# Side-chain replacements in a nanobody against a DUF2267 protein

Target, a DUF2267 domain-containing protein from the Patescibacteria group: MMTTEERLRFIVTKVEQSPLPDPEKLKLYTAMREGIKACVMPVLLKNMSKEQLDRLNTHLDEVTPEKFVELVTSALRTPDVYTDMDELLGQVLDSYEKTLQEYHIID

Starting nanobody: EVQLQESGGGLVQAGGSLRLSCAASGRTFSIFAVGWFRQAPGKEREFVAEIIWSVGRAYYADSVKGRFTISRDNAKNTVYLQMNSLKPEDTAVYYCAAWALYLLDYGYWGQGTQVTVSS

Folding the sequences together gives this model.
């Protein structure tokens, strides 16, 4: 059984090996990156305390990338958060696999 | 976690070349992309180039297209930035960064290496 990381590498490898034009490959890589980014925010918000959410909302436009990484890293130390994030990423990968099937890149 | 260490910076004359290296260690299996960024004094940090780790597909900022090349050596877990036809405007601290799975953006950063291009 493939891990989520292995699934992502498999998908990326299949897109690269495909006969798609380079602009279409770029579009798919960009979509995958954006989908991965979208997985993290719901899991972070679901698992943040009311106090953490209040601090984030008060300073939303002041959150630096470094601060955001600290929040994500802290959440990943919790096994339930990791499992929830991995499940959502799996759903995103399911959607990408469906797209690749439509392109006849994978079976 | 991922640790990154840059090397290869220095002083070079305009028109010259330098090659920067970024050695990655730790949980490198989680890396999706590695990028180079630069920051000149008094300016915001800006994107230079990135490479998709598993397949080697590269992207460049318009200001460096045709002059800079990003590449990787998977066996060494190392990414390179070959900088040719350097201009004084390329003077900056260059940072290597990694975007790992489960992050919203680039979250692991090296300490930076100074590149100075003299007239």
């Amino acid at each position: 059984m493939m891990t989520t990381e292995e699934r992502l590498r498999f998908i990326v490898t299949k897109v690269e090996q495909s006969p798609l034009p380079d602009p279409e490959k770029l579009k798919l890589y960009t979509a995958m990156r954006e989908g991965i980014k979208a997985c993290v925010m719901p899991v972070l918000l679901k698992n943040m305390s009311k106090e953490q959410l209040d601090r984030l909302n008060t300073h939303l436009d002041e959150v630096t990338p470094e601060k955001f990484v600290e929040l994500v890293t802290s959440a990943l130390r919790t096994p339930d958060v990791y499992t929830d994030m991995d499940e959502l990423l799996g759903q995103v990968l399911d959607s990408y696999e469906k797209t690749l099937q439509e392109y006849h890149i994978i079976d | 976690e991922v640790q990154l260490q840059e090397s290869g910076g220095g002083l070079v004359q305009a028109g010259g070349s330098l090659r920067l290296s970024c050695a990655a260690s730790g949980r490198t299996f989680s890396i999706f992309a590695v990028g180079w960024f630069r920051q000149a004094p008094g300016k915001e940090r800006e994107f230079v180039a990135e490479i998709i780790w598993s397949v080697g597909r590269a992207y460049y900022a318009d200001s460096v297209k045709g002059r800079f090349t990003i590449s990787r050596d998977n066996a060494k877990n190392t990414v390179y930035l070959q900088m040719n036809s350097l201009k004084p405007e390329d003077t900056a601290v260059y940072y290597c960064a990694a975007w790992a799975l489960y992050l919203l953006d680039y979250g692991y950063w090296g300490q930076g290496t100074q590149v100075t291009v003299s007239s």

The site lay on the target's helices, where nonpolar residues such as Leu8, Val12, Ile36 and Leu76 sat among charged ones such as Glu5, Arg9, Glu16, Arg33 and Asp86. All three nanobody CDR loops touched it. Numbering is sequential along each chain, not by an antibody scheme.

All structures and binding effects here are predictions, not laboratory observations. Each round made replacements in the parent sequence, the best nanobody up to that point, and was compared with it.

## CDR3 and the edge of CDR1

Round 1 put valine in place of Leu103 and methionine in place of Leu104, with a positive predicted effect. Leu103 had rested on target Val69 and Val72, whereas valine only grazed the surface. Methionine kept the leucine's contacts with target Val40 and Phe68 but not Lys37. These contacts did not explain the gain. Both replacements entered the parent sequence.

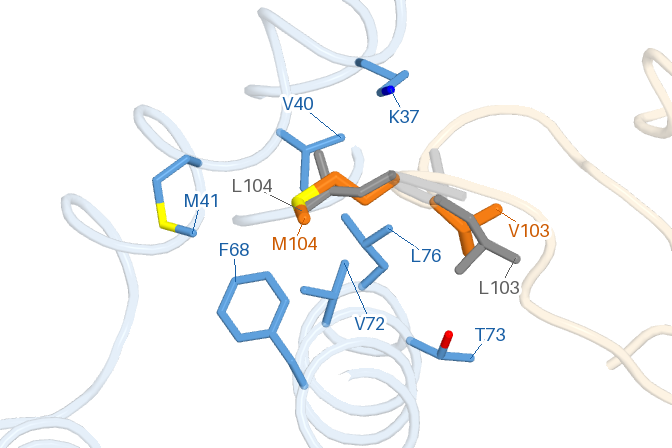
Positions 103 and 104 near target Val40, Phe68 and Val72, with old side chains gray, new ones orange and target residues blue. Only one of the repeated predictions is pictured each time, with dashes for its possible hydrogen bonds; the text follows the consensus of the predictions, so the two can differ.

Round 2 tested leucine in place of Tyr102 and tryptophan in place of Met104. The predicted effect was strongly negative, and no reliable complex emerged. Tyr102 had lain against target Leu76, Tyr82, Met85 and Leu89 while hydrogen bonding to Asp86, a bond leucine cannot make. Tryptophan may also have crowded the space beside target Val40 and Phe68.

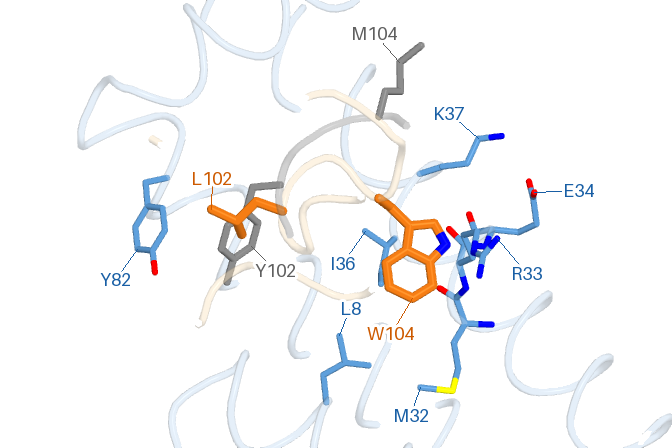
Leu102 and Trp104, laid onto the parent's pose, with target Arg33, Ile36 and Tyr82.

In round 3, methionine in place of Phe29 and glycine in place of Ser54 had a negative predicted effect. Position 29 kept its backbone hydrogen bond to target Arg9 but no longer packed against Glu5 or Arg9. Glycine gave up the serine's Arg9 contact. These losses probably outweighed a new contact between binder Leu101 and target Thr4.

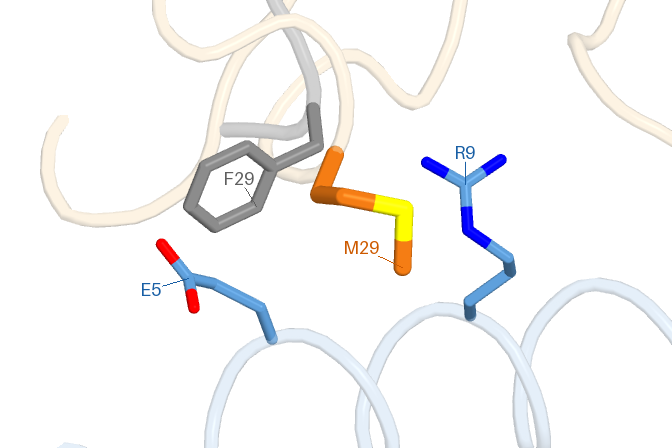
Methionine in place of Phe29, with target Glu5 and Arg9.

Round 4 combined phenylalanine in place of Tyr102 with arginine in place of Tyr106. A large negative effect was predicted, with no dependable pose. Phenylalanine lacks the hydroxyl suited to bonding with target Asp86. Tyr106 had only brushed target Val69, though its new charge could also have mattered.

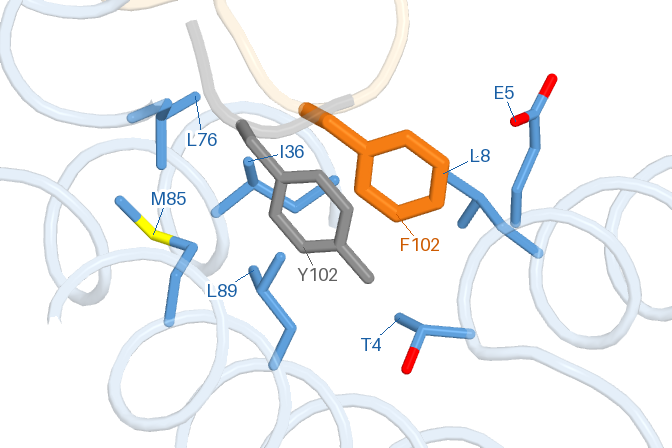
Phenylalanine in place of Tyr102, with target Leu76, Met85 and Leu89.

For round 5, with isoleucine in place of Val55 and glycine in place of Tyr102, the predicted effect was strongly negative and the binding mode unresolved. Glycine removed both the ring and the hydroxyl, which seemed more disruptive than adding one carbon beside target Val12, Thr13 and Glu16.

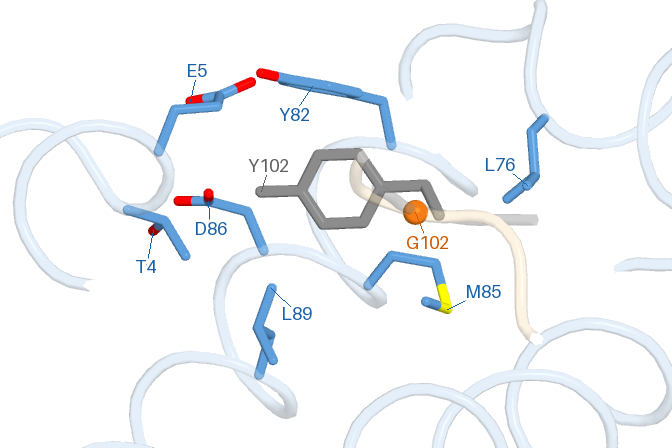
Gly102, laid onto the parent's pose, with target Tyr82, Met85, Asp86 and Leu89.

## The surface around target Arg9 and Arg33

Round 6 introduced glutamate in place of Phe32, tyrosine in place of Glu50 and serine in place of Val103. The predicted effect was sharply negative, and the nanobody could not be placed with confidence. The replacements removed a ring from target Leu8 and Arg33, took away the Glu50 salt bridge to Arg33, and put a polar group near a nonpolar patch. Any of these could have contributed.

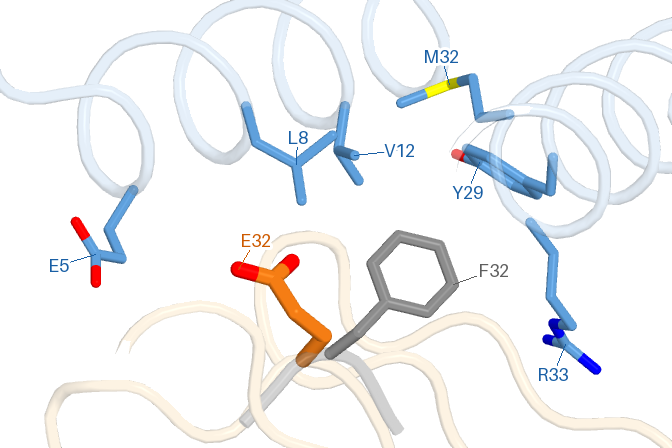
Glu32, laid onto the parent's pose, with target Leu8, Val12 and Arg33.

Leucine in place of Phe29, aspartate in place of Ser54 and asparagine in place of Tyr106 made up round 7, whose predicted effect was strongly negative. Phe29 and Ser54 had both touched target Arg9, and Tyr106 had been peripheral. Although aspartate might have been expected to suit the arginine, no credible pose formed, and the cause remained unclear.

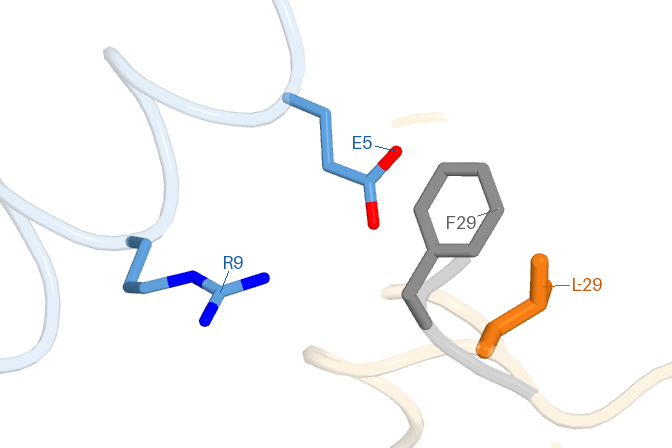
Leucine in place of Phe29, with target Glu5 and Arg9.

Round 8 placed leucine in place of Ile52 and serine in place of Ala100, and the predicted effect was positive. Isoleucine had only skimmed target Val12, Tyr29 and Arg33, while leucine settled against Tyr29, perhaps because it branches farther from the backbone. Position 100 had no lasting target contact in either form. Nearby, binder Trp99 reached target Ile36, Leu101 reached Thr4, and Tyr102 gained a hydrogen bond to Glu5. Both replacements were carried forward.

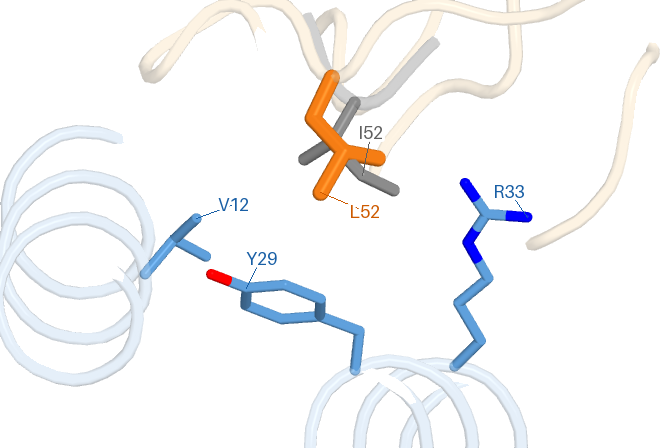
Leucine in place of Ile52, with target Val12, Tyr29 and Arg33.

## CDR2 and its neighbours

In round 9, tyrosine in place of Phe32 and histidine in place of Arg57 gave a negative predicted effect. The pose shifted, and the ring at 32 left target Leu8 and Arg33 to lie on Val12 and Thr13. The shorter, largely neutral histidine lost the arginine's salt bridges to target Glu16 and Asp22. Binder Glu50 also parted from target Arg33, and new CDR1 backbone hydrogen bonds apparently did not compensate.

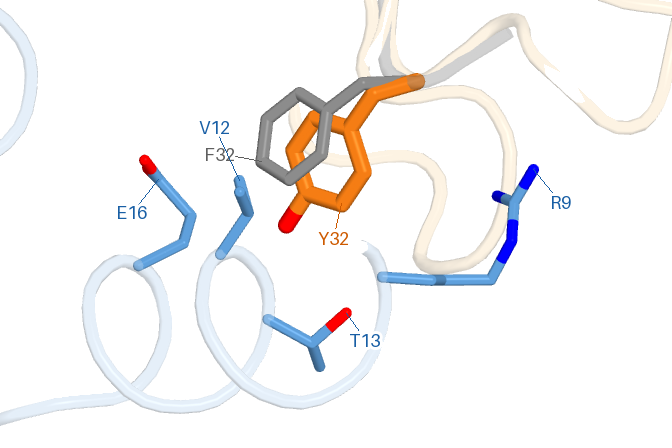
Tyrosine in place of Phe32, with the old binder laid onto the new pose, near target Val12 and Thr13.

Round 10 paired glycine in place of Ser54 with phenylalanine in place of Tyr102. The predicted effect was strongly negative, leaving no trustworthy complex. Ser54 had touched target Arg9, and Tyr102 had hydrogen bonded to target Glu5 and Asp86. As in round 4, the missing hydroxyl was a plausible cause.

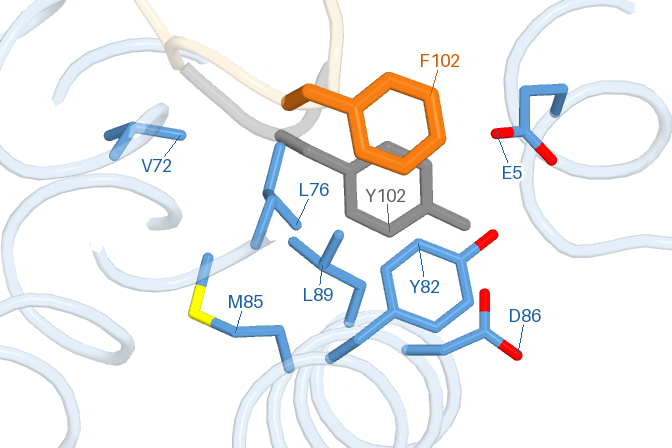
Phenylalanine in place of Tyr102, with target Glu5, Tyr82 and Asp86.

A round with glutamate in place of Thr28 and lysine in place of Phe29, round 11, had a negative predicted effect. Despite their complementary charges, neither formed a salt bridge with target Arg9 or Glu5. Position 29 kept only its backbone bond to Arg9. Binder Glu1 gained a salt bridge to target Arg77, but Arg27 lost one to Glu5, and Leu101 drew away from Thr4 and Leu89.

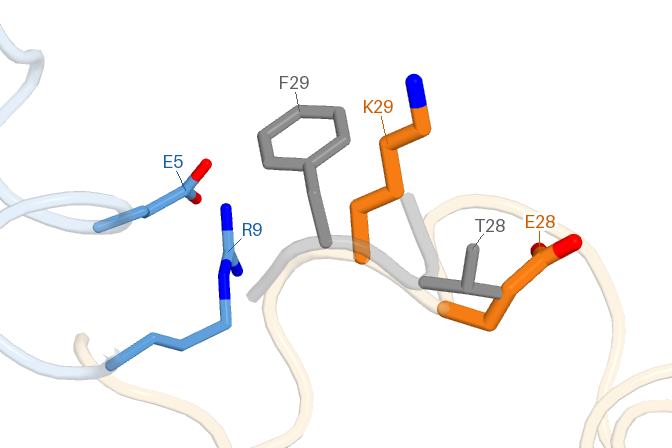
Glu28 and Lys29 with target Glu5 and Arg9.

Round 12 used glycine in place of Phe29, asparagine in place of Ser54 and histidine in place of Arg57. The predicted effect was negative and large. Glycine lost the packing on target Glu5, while asparagine still touched Arg9. Histidine offered a hydrogen bond to target Asp22 instead of the arginine's salt bridges. The pose again moved and broke the link between binder Glu50 and target Arg33, suggesting that Arg57 helped hold CDR2 in position.

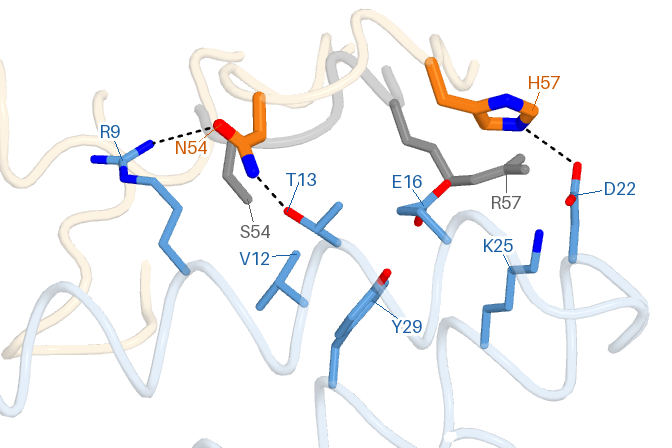
Asn54 and His57 with target Arg9, Glu16 and Asp22.

With isoleucine in place of Phe32 and asparagine in place of Arg57, round 13 had a strongly negative predicted effect and no settled pose. Isoleucine probably could not span target Leu8, Val12 and Arg33 as the flat ring had, and asparagine has no charge to pair with target Glu16 and Asp22.

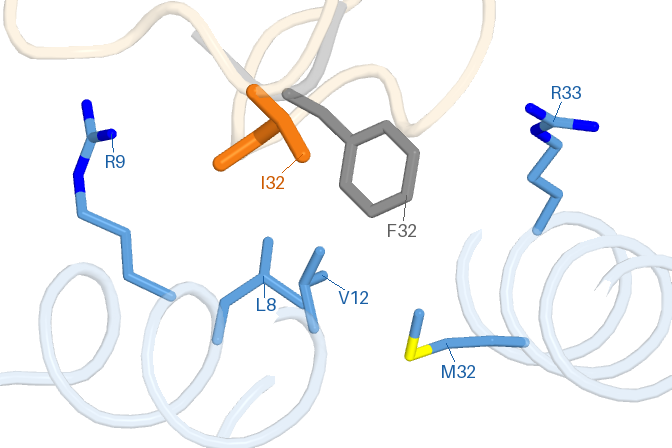
Isoleucine in place of Phe32, with target Leu8, Val12 and Arg33.

## Loops beside target Glu5 and Ile36

Round 14 brought serine in place of Phe29, alanine in place of Ser54 and glutamate in place of Trp99. Here the predicted effect was positive. Serine kept the backbone bond to target Arg9 and hydrogen bonded to Glu5, which no other modelled residue at 29 had done. Alanine touched target Val12 as well as Arg9. Glutamate exchanged the tryptophan's packing on target Arg33 and Ile36 for a salt bridge to Arg33. Binder Tyr102 lost its Glu5 bond and Leu76 contact, but better polar matching may have outweighed this. All three replacements were kept.

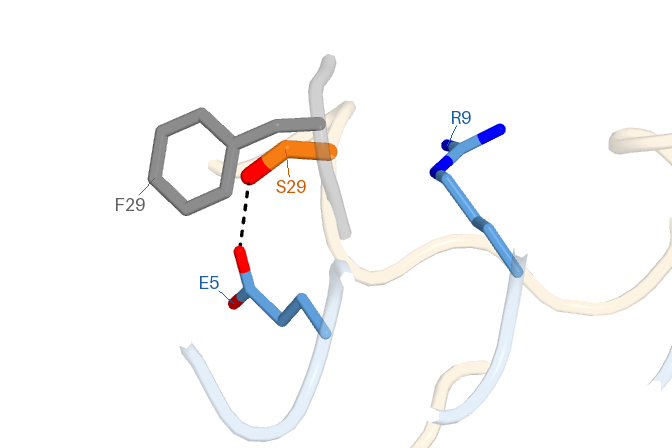
Serine in place of Phe29, with target Glu5 and Arg9.

Leucine in place of Ile31 and isoleucine in place of Leu101 followed in round 15, with a positive predicted effect. Position 31 stayed clear of the target. Isoleucine retained the contacts with target Thr4, Leu8, Ile36 and Leu89 but left the charged Glu5, possibly a better fit for a nonpolar side chain. Both joined the parent sequence.

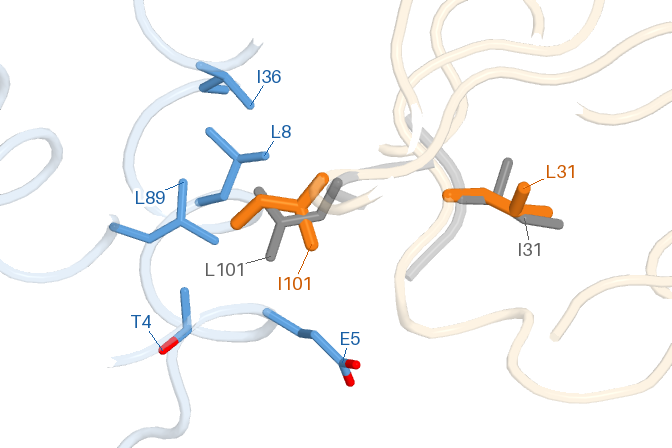
Leu31 and Ile101 with target Thr4, Leu8, Ile36 and Leu89.

Round 16 tested aspartate in place of Ser30 and tryptophan in place of Tyr106. The predicted effect was neutral, and the parent sequence was retained. Where serine had touched target Glu5, aspartate brought a like charge, and binder Arg27 and Ser29 lost their bonds to that glutamate. Position 106 still only brushed target Arg33. Why these losses cost so little was not evident.

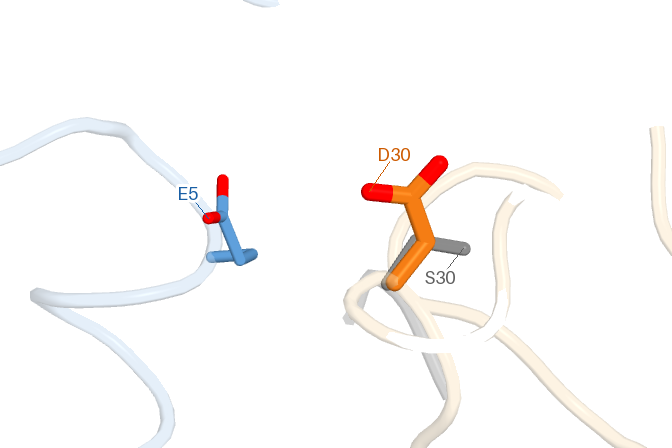
Aspartate in place of Ser30, with target Glu5.

## CDR3 from target Lys37 to Asp86

In round 17, isoleucine in place of Val103 and glycine in place of Asp105 produced a negative predicted effect. Valine had rested on target Val72 and Leu76, while isoleucine met Leu44, Thr73 and Leu76. Glycine gave up the aspartate's salt bridge to target Lys37, a likely but unisolated cause.

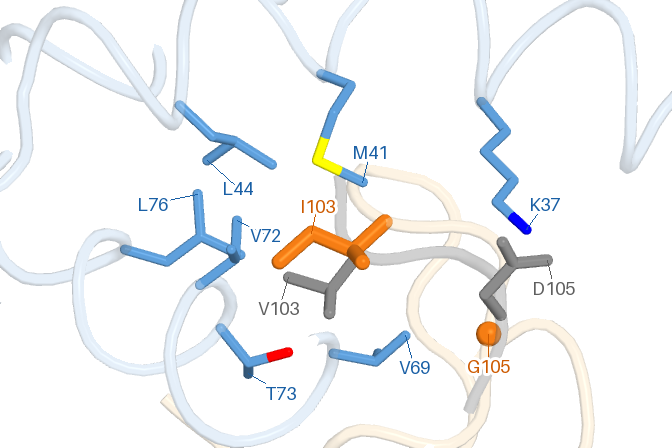
Ile103 and Gly105 with target Lys37, Val72 and Leu76.

Round 18 put glutamine in place of Phe32 and lysine in place of Tyr102. A strongly negative effect was predicted, without a convincing complex. Flexible polar side chains seemed poor substitutes for the rings that had covered target Leu8 and Val12 at one end and Tyr82, Met85 and Leu89 at the other.

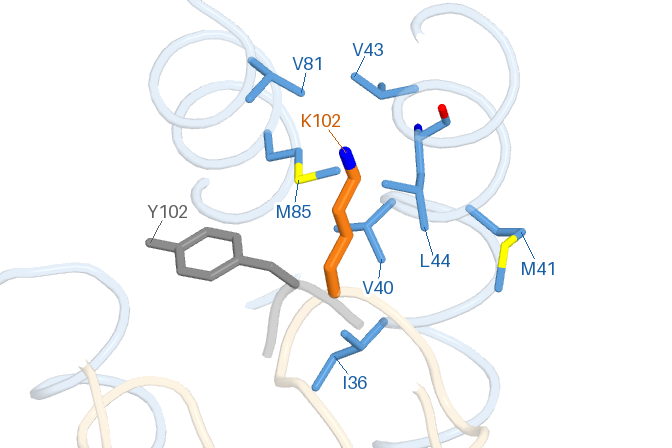
Lys102, laid onto the parent's pose, with target Ile36, Val40 and Met85.

Round 19 combined phenylalanine in place of Tyr102 with asparagine in place of Tyr106, and the predicted effect was strongly negative. Phenylalanine still lay on target Tyr82 and Leu89 but lost Met85 and the hydrogen bond to Asp86. Position 106 remained marginal, and binder Val103 left target Val72. This again implicated the Tyr102 hydroxyl, although it was never removed alone.

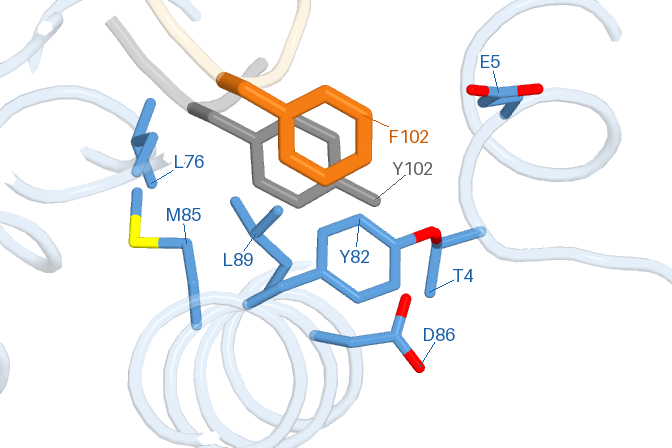
Phenylalanine in place of Tyr102, with target Tyr82, Met85, Asp86 and Leu89.

## The whole interface

The best design came from round 15 and carried the replacements of rounds 1, 8, 14 and 15. Its interface was modelled with confidence, and its predicted effect relative to the start was strongly positive.

Final nanobody: EVQLQESGGGLVQAGGSLRLSCAASGRTSSLFAVGWFRQAPGKEREFVAEILWAVGRAYYADSVKGRFTISRDNAKNTVYLQMNSLKPEDTAVYYCAAESIYVMDYGYWGQGTQVTVSS

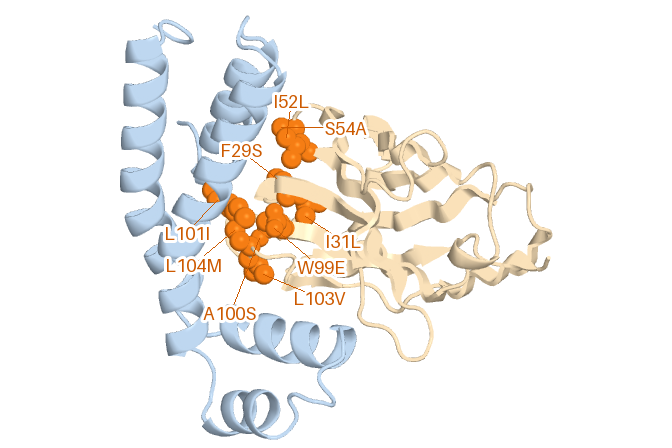
The final complex, with the target pale blue, the nanobody pale orange and side chains that differ from the start as orange spheres.

Because replacements always came in groups, the preferences at single positions are inferences. The predictions most consistently favored binder Tyr102, with its ring on target Tyr82, Met85 and Leu89 and its hydroxyl at Asp86, and binder Phe32 across target Leu8, Val12 and Arg33. Every variant that altered either had a negative predicted effect.

Around these rings, the predictions favored matched charges: binder Arg57 at target Glu16 and Asp22, Glu50 and Glu99 at Arg33, and Asp105 at Lys37. They also favored serine at 29 to bond with target Glu5, alanine at 54 beside Arg9 and Val12, and moderately sized nonpolar side chains at 52, 101, 103 and 104. The changes to avoid, by these predictions, were removing either ring or the Tyr102 hydroxyl, giving up the charge at 57, and adding charged residues merely because an opposite charge lay nearby.